User: The target is the Mut7-C RNAse domain-containing protein from Thermococci.

Target sequence: MRKFIADMMLGRLARWLRLYGYDTLYGVEDDDDILRIARAEQRIILTRDSGLAERASRLGIPVILIRANSLEEQVAQLREEGVEFEELFPAGARCPKCNGPIKPTRKEEVRGKVPPSVYEAYDEFYVCESCGQIYWPGRQWREIVKMDKMLRGG

Starting binder: QTPEERMLDEIYSIVMAELLRRVEEEGLNKRQYLREFRRLARKLGANDKQTEPLAADAEHFWDMVLG

Structure prediction before any mutation:
């Protein structure tokens, strides 16, 4: 499975890729660090900065220059580049917040860690093993599914 | 699903459609997004007790997608 590192202009694209299970680094500000990490970890650089893309190309580091501002167009470009968007969270997803692995957790384990209304309303919970963020299939999940359909042209 | 639950689902959907457009077009930050979410939910008829779970779901969406 391909790994990515996205520049600071592509935070939403990075989160979206994580929801589909792609290991995607984000938050590295220094271009030299981006290049170093991409080479060391065999990551494809995602950037809107043509200068960084040109440097990566000269160094033989895989790079995709993202031309559009909207997430819809960015995802369309990635599909044309052969990136698949098949399984949406939670099956094999990475934490959209921190890129860590997500796994199911027992309801009793989240008692006191989510709002009481959420705890009472849901039985299914997931946790990021790295940052501890807890997830559940609430109204936010329906919005993500709607957004996915819209991005697929549905 | 109760009539109240349907009303709250509808309020959430309407507010999110507007906010996602504004985030894209105006560049709202998280604080502005949540403030506007609560304001719009209340304008559409949610009381304070009803608004809090909706806002929690909206914050969760921000953290997952928009952050």
């Amino acid at each position: 499975m391909r790994k990515f590192i996205a520049d600071m202009m592509l935070g939403r694209l990075a989160r979206w890729l994580r929801l589909y299970g792609y290991d995607t680094l984000y938050g590295v500000e220094d271009d030299d660090d981006i290049l170093r990490i991409a080479r060391a970890e065999q990551r494809i650089i995602l950037t809107r900065d043509s200068g960084l893309a040109e440097r990566a190309s000269r160094l033989g580091i895989p790079v995709i220059l993202i031309r559009a501002n909207s997430l819809e167009e960015q995802v369309a470009q990635l599909r044309e580049e052969g990136v698949e968007f098949e399984e949406l969270f939670p099956a094999g997803a990475r934490c959209p917040k921190c890129n860590g692995p997500i796994k199911p957790t027992r309801k009793e384990e989240v008692r006191g860690k989510v709002p009481p209304s959420v705890y009472e309303a849901y039985d299914e919970f997931y946790v990021c093993e790295s940052c501890g963020q807890i997830y559940w299939p609430g109204r936010q999940w329906r919005e993500i599914v709607k957004m996915d359909k819209m991005l697929r042209g549905g | 699903q109760t009539p109240e639950e349907r009303m709250l689902d509808e309020i959430y959907s309407i507010v999110m459609a507007e906010l996602l457009r504004r985030v894209e077009e105006e560049g709202l930050n998280k604080r502005q997004y949540l403030r506007e979410f609560r304001r719009l939910a209340r304008k559409l008829g949610a009381n304070d007790k009803q608004t809090e779970p909706l806002a929690a779901d909206a914050e969760h969406f921000w953290d997952m997608v928009l952050g």

Model: All structures and binding outcomes here are predicted rather than measured.

User: With the starting binder as the reference, how would Ser13 to Pro change the interaction?

Model: Ser13, in the binder's first helix, hydrogen-bonds to target Lys146. The change is predicted to make little difference. Proline only grazes target Glu143 and Lys146, so that bond seems dispensable.

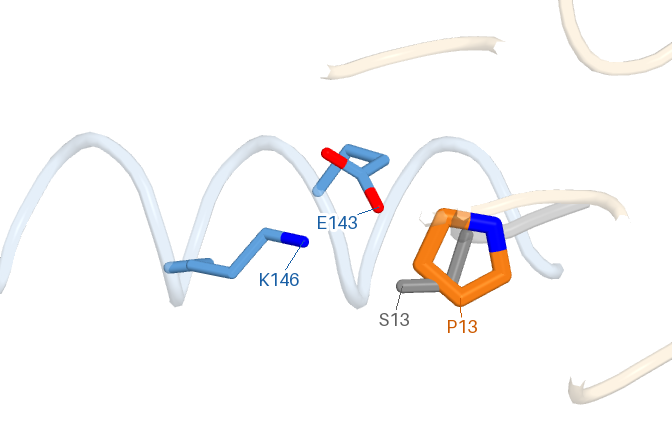
Ser13 to Pro near target Glu143 and Lys146, with the old side chain gray, the new one orange and target residues blue. Each close-up shows one of several predicted models, with close polar atoms joined by dashes; a bond that most other predictions lack is treated as absent in the text.

User: Do Val23 to Ile, His60 to Glu and Phe61 to Ile make the association less stable?

Model: Val23 grazes target Arg12. In the binder's third helix, His60 hydrogen-bonds to the target's Ile134 backbone and Gln140 and lies against Tyr135 and Trp136, while Phe61 rests on target Gln140, Glu143 and Ile144. Yes, predicted stability falls. No reliable bound arrangement emerges, perhaps because two central contacts are altered together.

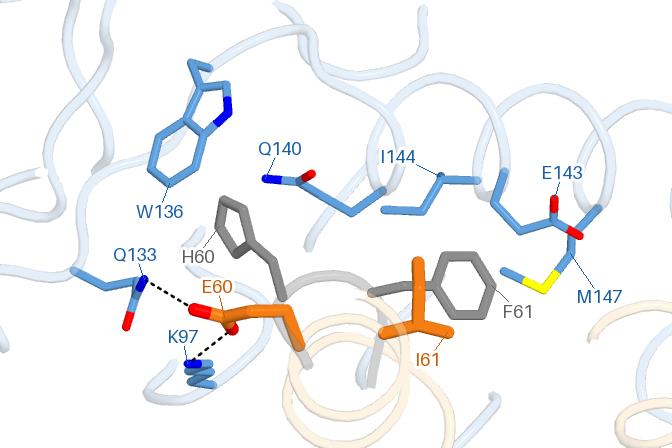
His60 to Glu and Phe61 to Ile, with target Trp136, Gln140, Glu143 and Ile144.

User: Is the Phe61 to Trp mutant a stronger binder than the reference?

Model: Phe61 sits against the target helix bearing Gln140, Glu143 and Ile144. No, the mutant is predicted to be weaker. Its placement is uncertain; the larger ring may not fit there.

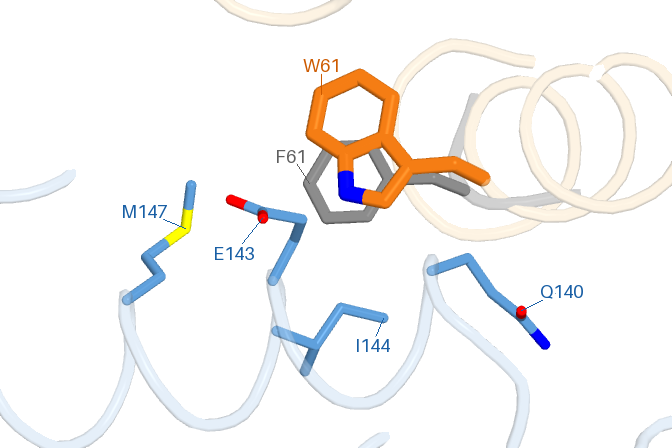
Phe61 to Trp beside target Gln140, Glu143, Ile144 and Met147.

User: Suppose I introduce Tyr12 to Glu, Asp57 to Leu and Met64 to Phe. What happens to binding?

Model: Tyr12 contacts target Arg139 and Glu143, Asp57 forms a salt bridge with that arginine, and Met64 nestles against target Pro96, Tyr135 and Ile144. Predicted binding drops sharply, with no dependable model of the complex. Lost packing and a lost charge pair could both contribute.

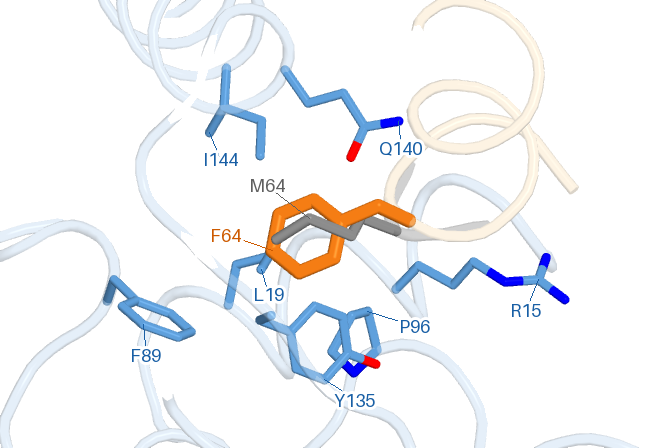
Met64 to Phe among target Phe89, Pro96, Tyr135 and Ile144.

User: How would Arg6 to Glu and Gly67 to Gln change the interaction?

Model: Arg6 has no lasting target contact, and the terminal Gly67 brushes target Arg15. The pair is expected to weaken it. Gln67 lies against Arg15 with a backbone hydrogen bond, and binder Glu24 pairs with target Arg12. However, binder His60 loses its bond to target Ile134, and binder Val65 leaves target Met147. These mixed shifts offer no clear explanation.

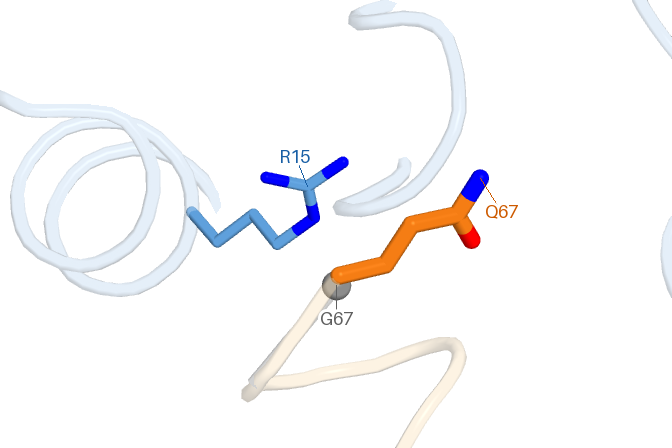
Gly67 to Gln beside target Arg15.

User: Do Leu54 to Gln and Met64 to Tyr destabilize the association?

Model: Leu54 leans on target Arg139, and Met64 on target Pro96, Tyr135 and Ile144. Yes, the modelled association is less stable, and its geometry is unresolved. Both mutants with a ring at position 64 suffer, hinting that flexible methionine fits better, though neither isolates that change.

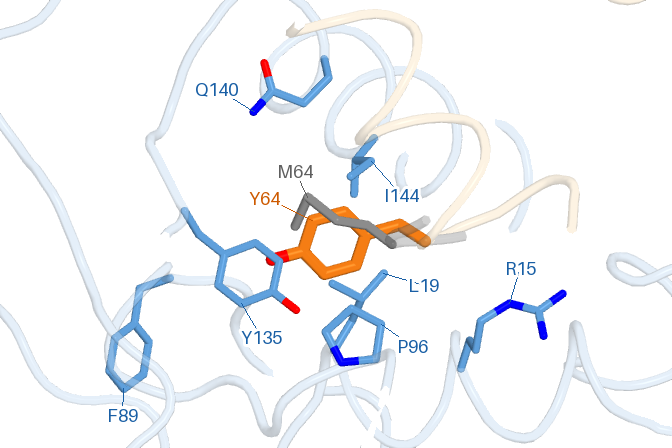
Met64 to Tyr among target Phe89, Pro96, Tyr135 and Ile144.

User: Does the mutant with Tyr12 to Glu, Asp57 to Arg and Phe61 to Glu bind more strongly than the reference?

Model: Tyr12 and Asp57 both meet target Arg139, while Phe61 covers target Gln140, Glu143 and Ile144. No, it is predicted to be far weaker. It cannot be placed reliably, but Arg57 plausibly repels target Arg139, and the glutamates would put negative charge near target Glu143.

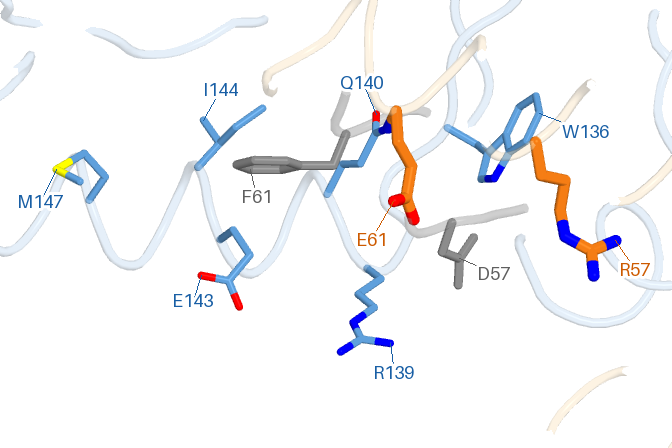
Phe61 to Glu and Asp57 to Arg, with target Arg139, Gln140, Glu143 and Ile144.

User: What happens to binding with Glu25 to Lys and Pro53 to Val?

Model: Glu25 makes no consistent contact, and Pro53 skims target Ser117. Predicted binding stays put. Lys25 remains free and Val53 just reaches target Arg139. Binder His60 loses its bond to target Ile134, apparently at little cost.

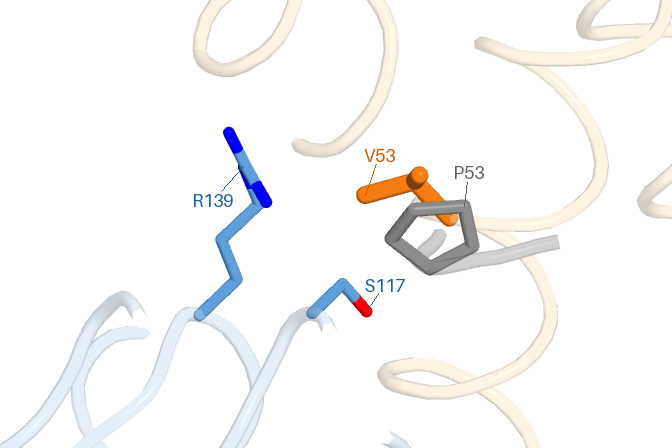
Pro53 to Val near target Ser117 and Arg139.

User: How would Asp63 to Arg change the interaction?

Model: Asp63 hydrogen-bonds through its backbone to target Arg15. The prediction is essentially unchanged. Arg63 keeps that bond, probably because it needs no particular side chain, although binder His60 again lets go of target Ile134.

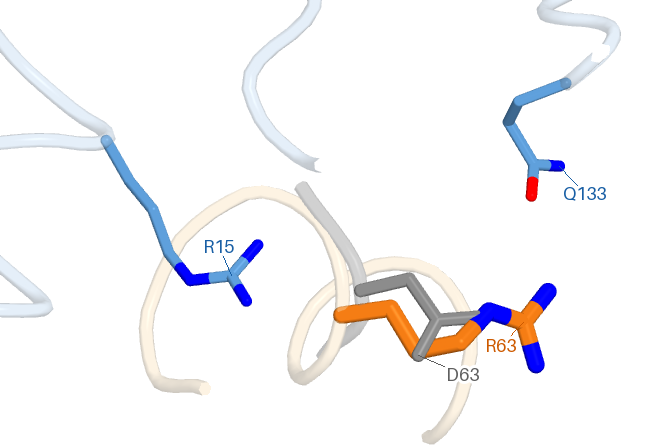
Asp63 to Arg near target Arg15 and Gln133.

User: Do Asp9 to Arg, Glu24 to Arg and Phe61 to Met make the complex less stable?

Model: Asp9 forms salt bridges with target Arg139 and Arg142, Glu24 grazes target Arg12 and Ser70, and Phe61 contacts target Gln140, Glu143 and Ile144. Yes, computed stability declines. Met61 keeps those partners, but binder Arg9 and Arg24 sit near target Arg142 and Arg12, respectively. Replacing attraction with repulsion is the likely cost.

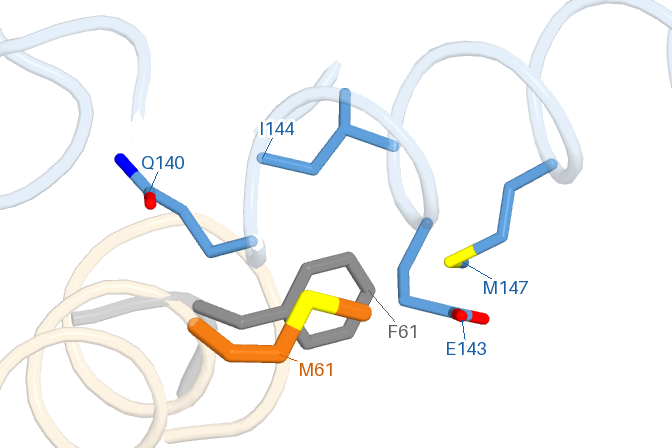
Phe61 to Met beside target Gln140, Glu143, Ile144 and Met147.

User: Is the Pro53 to Thr mutant stronger than the reference?

Model: Pro53 only brushes target Ser117. No, predicted binding is equivalent. Thr53 skims target Arg139, and binder Leu20 settles against target Glu143, seemingly too little to matter.

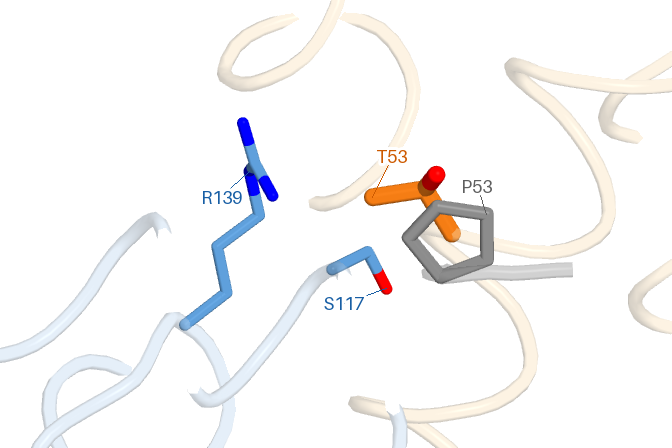
Pro53 to Thr near target Ser117 and Arg139.

User: If I change His60 to Tyr, what happens to binding?

Model: His60 combines packing with hydrogen bonds to the target's Ile134 backbone and Gln140. Predicted binding decreases. Tyrosine still lies against target Tyr135, Trp136 and Gln140 but makes neither bond, suggesting that this site wants a well-placed polar group more than a bigger ring.

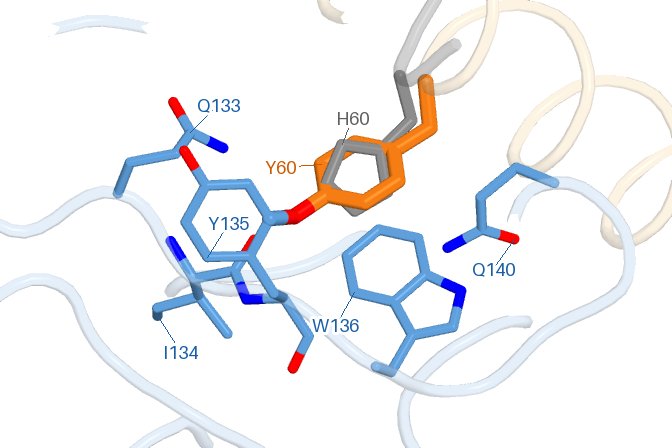
His60 to Tyr with target Ile134, Tyr135, Trp136 and Gln140.

User: How would Ala56 to Phe change the interaction?

Model: Ala56, in the third helix, scarcely reaches target Pro115. The change is predicted to strengthen binding, and this mutant becomes the reference. The ring meets target Pro115, Val118 and Trp136, probably burying a nonpolar patch that alanine leaves uncovered.

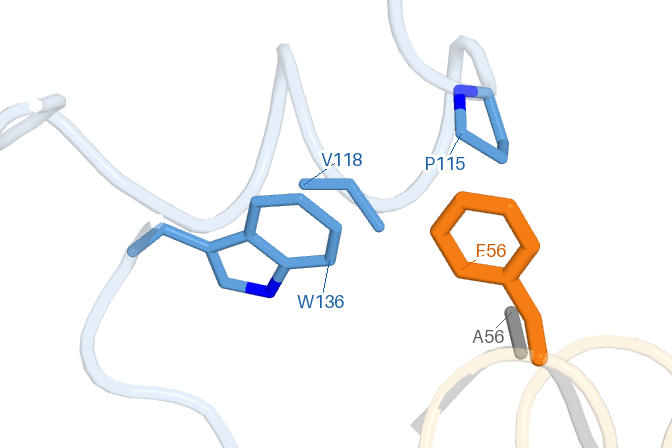
Ala56 to Phe with target Pro115, Val118 and Trp136.

User: Do Asp9 to Ser and Leu20 to Tyr make the association less stable?

Model: Asp9 pairs with target Arg139 and Arg142, while Leu20 lightly touches target Glu143 and Met147. Yes, it is predicted to be less stable. Tyr20 now rests on Met147, but Ser9 hardly reaches the arginines. The lost salt bridges probably outweigh the added packing.

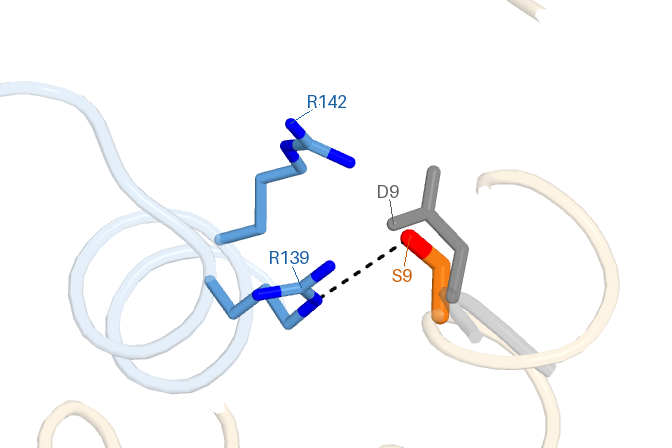
Asp9 to Ser near target Arg139 and Arg142.

User: Is the mutant with Asp9 to Glu and Leu66 to Glu stronger than the reference?

Model: Asp9 bridges those same arginines, and Leu66 bonds through its backbone to target Arg12. No, it is modelled as weaker. Glu9 keeps both bridges, and binder Glu66 and Glu24 pair with Arg12, but binder Val65 loses target Met147. Exposed charge pairs may not repay lost nonpolar contact, though the cause is uncertain.

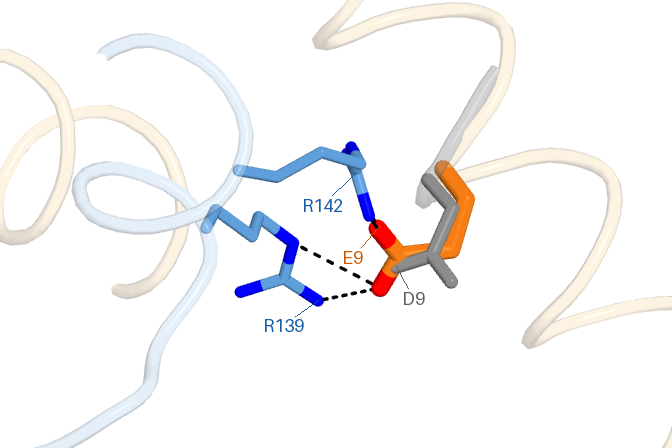
Asp9 to Glu near target Arg139 and Arg142.

User: Suppose I introduce Val65 to Glu and Gly67 to Trp. What happens?

Model: Val65 sits on target Ile144 and Met147, and Gly67 brushes target Arg15. Expected binding decreases. Glu65 instead forms a salt bridge with Arg15, and the Trp67 backbone bonds to target Arg12. Binder Asp63 loses its bond to Arg15, and binder Met64 loses a contact with target Phe89. The binder's tail seems to trade away useful hydrophobic packing.

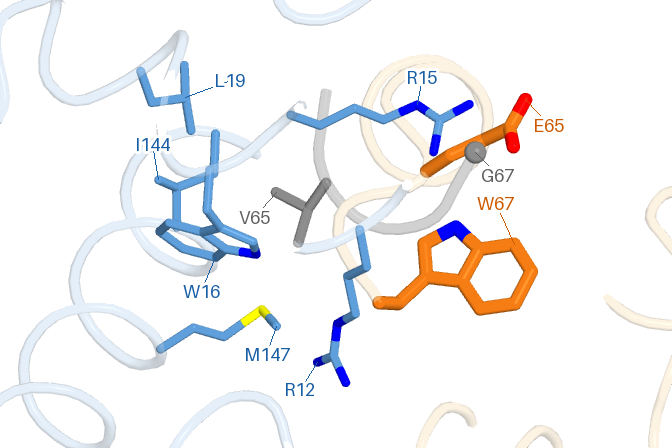
Val65 to Glu and Gly67 to Trp, with target Arg12, Arg15, Ile144 and Met147.

User: How would Tyr12 to Phe and His60 to Asn change the interaction?

Model: In this reference, Tyr12 leans on target Arg139, while His60 bonds to target Gln133 and contacts Trp136 and Gln140. The pair is predicted to strengthen it, so both join Phe56 in the reference. Phe12 spans target Arg139, Gln140 and Glu143, and Asn60 bonds to the target's Ile134 backbone and Gln140. Binder Asp57 exchanges packing on Arg139 for hydrogen bonds to target Tyr122, Trp136 and the Arg139 backbone, while binder Phe56 leaves Trp136. The richer polar network may explain the gain, but neither change can be credited alone.

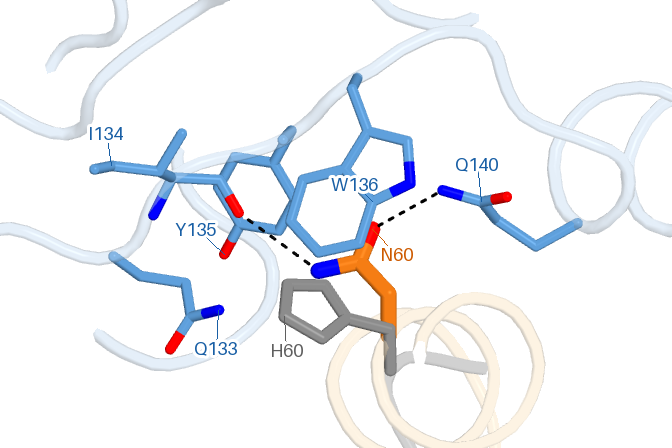
His60 to Asn with target Gln133, Ile134, Trp136 and Gln140.

User: Does Glu24 to Asp destabilize the association?

Model: Glu24 now just skims target Ser70. No, computed stability is about the same. Asp24 gains a salt bridge with target Arg12 as binder Leu66 loses its backbone bond to it, possibly an even trade.

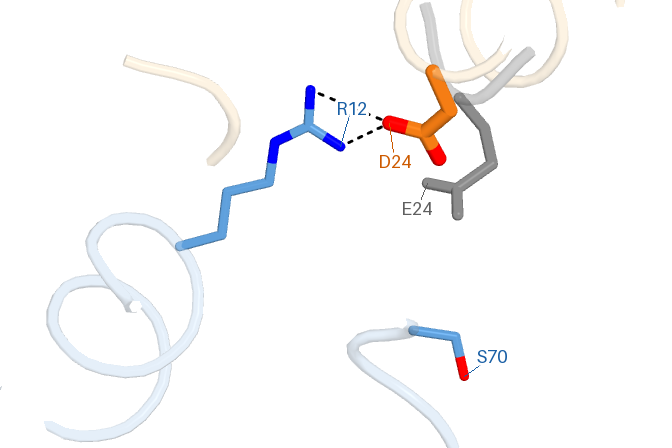
Glu24 to Asp near target Arg12 and Ser70.

User: Is the mutant with Ser13 to Pro, Pro53 to Phe and Asn60 to Gln stronger than the reference?

Model: Ser13 bonds to target Lys146, Pro53 now rests on target Ser117, and Asn60 bonds to target Ile134 and Gln140. Yes, it is predicted to be stronger and becomes the reference. Pro13 gives up its bond, Phe53 covers target Ser117, Ala121 and Tyr122, and Gln60 adds a bond to the target's Trp136 backbone and contact with Tyr135. Binder Leu8, Asp57 and Asp63 gain contact with target Arg139, Gly138 and Lys97, respectively, though Asp57 loses its salt bridge. Since Pro13 alone makes little difference in the starting binder, Phe53, Gln60 or both probably supply the gain.

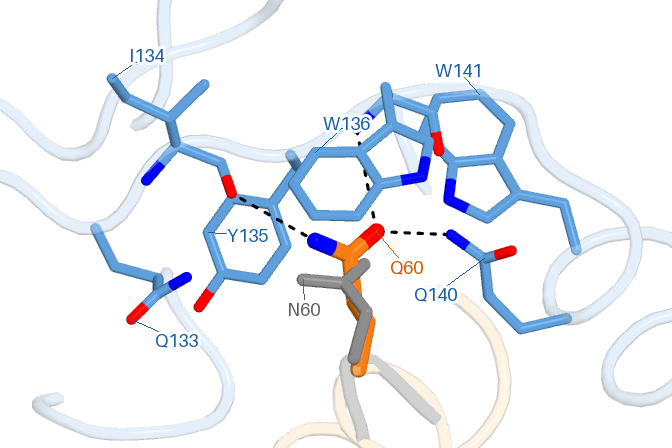
Asn60 to Gln with target Ile134, Tyr135, Trp136 and Gln140.

User: Which design is best overall?

Model: This reference, carrying Phe12, Pro13, Phe53, Phe56 and Gln60. It is predicted to bind far better than the start, with a confidently modelled interface.

Final binder: QTPEERMLDEIFPIVMAELLRRVEEEGLNKRQYLREFRRLARKLGANDKQTEFLAFDAEQFWDMVLG

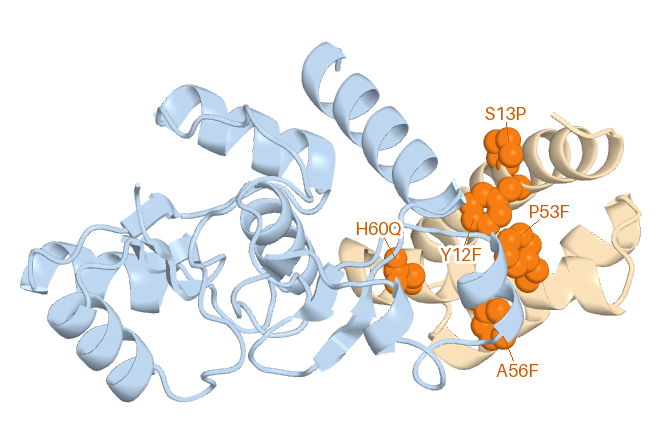
The final complex, with the target pale blue, the binder pale orange and side chains that differ from the start as orange spheres.

User: What does this target want from a binder?

Model: The predictions favor an interface centered on the binder's third helix. Position 60 suits a neutral amide that hydrogen-bonds to the target's Ile134 backbone and Gln140. Binder Phe56, the only gain isolated by a single change, covers target Pro115 and Val118, and binder Phe53 may usefully extend that patch. Binder Phe61, Met64 and Val65 supply hydrophobic packing around target Ile144, while binder Asp57 hydrogen-bonds to target Trp136 and the Arg139 backbone. On the first helix, the predictions favor Asp9 facing target Arg139 and Arg142, with an aromatic ring at position 12.

They disfavor tyrosine at binder position 60 and tryptophan at 61. Less certainly, because the changes come in groups, they argue against positive charges facing the target's arginines, rings at 64, and glutamate in place of the packing residues at 12, 61 and 65.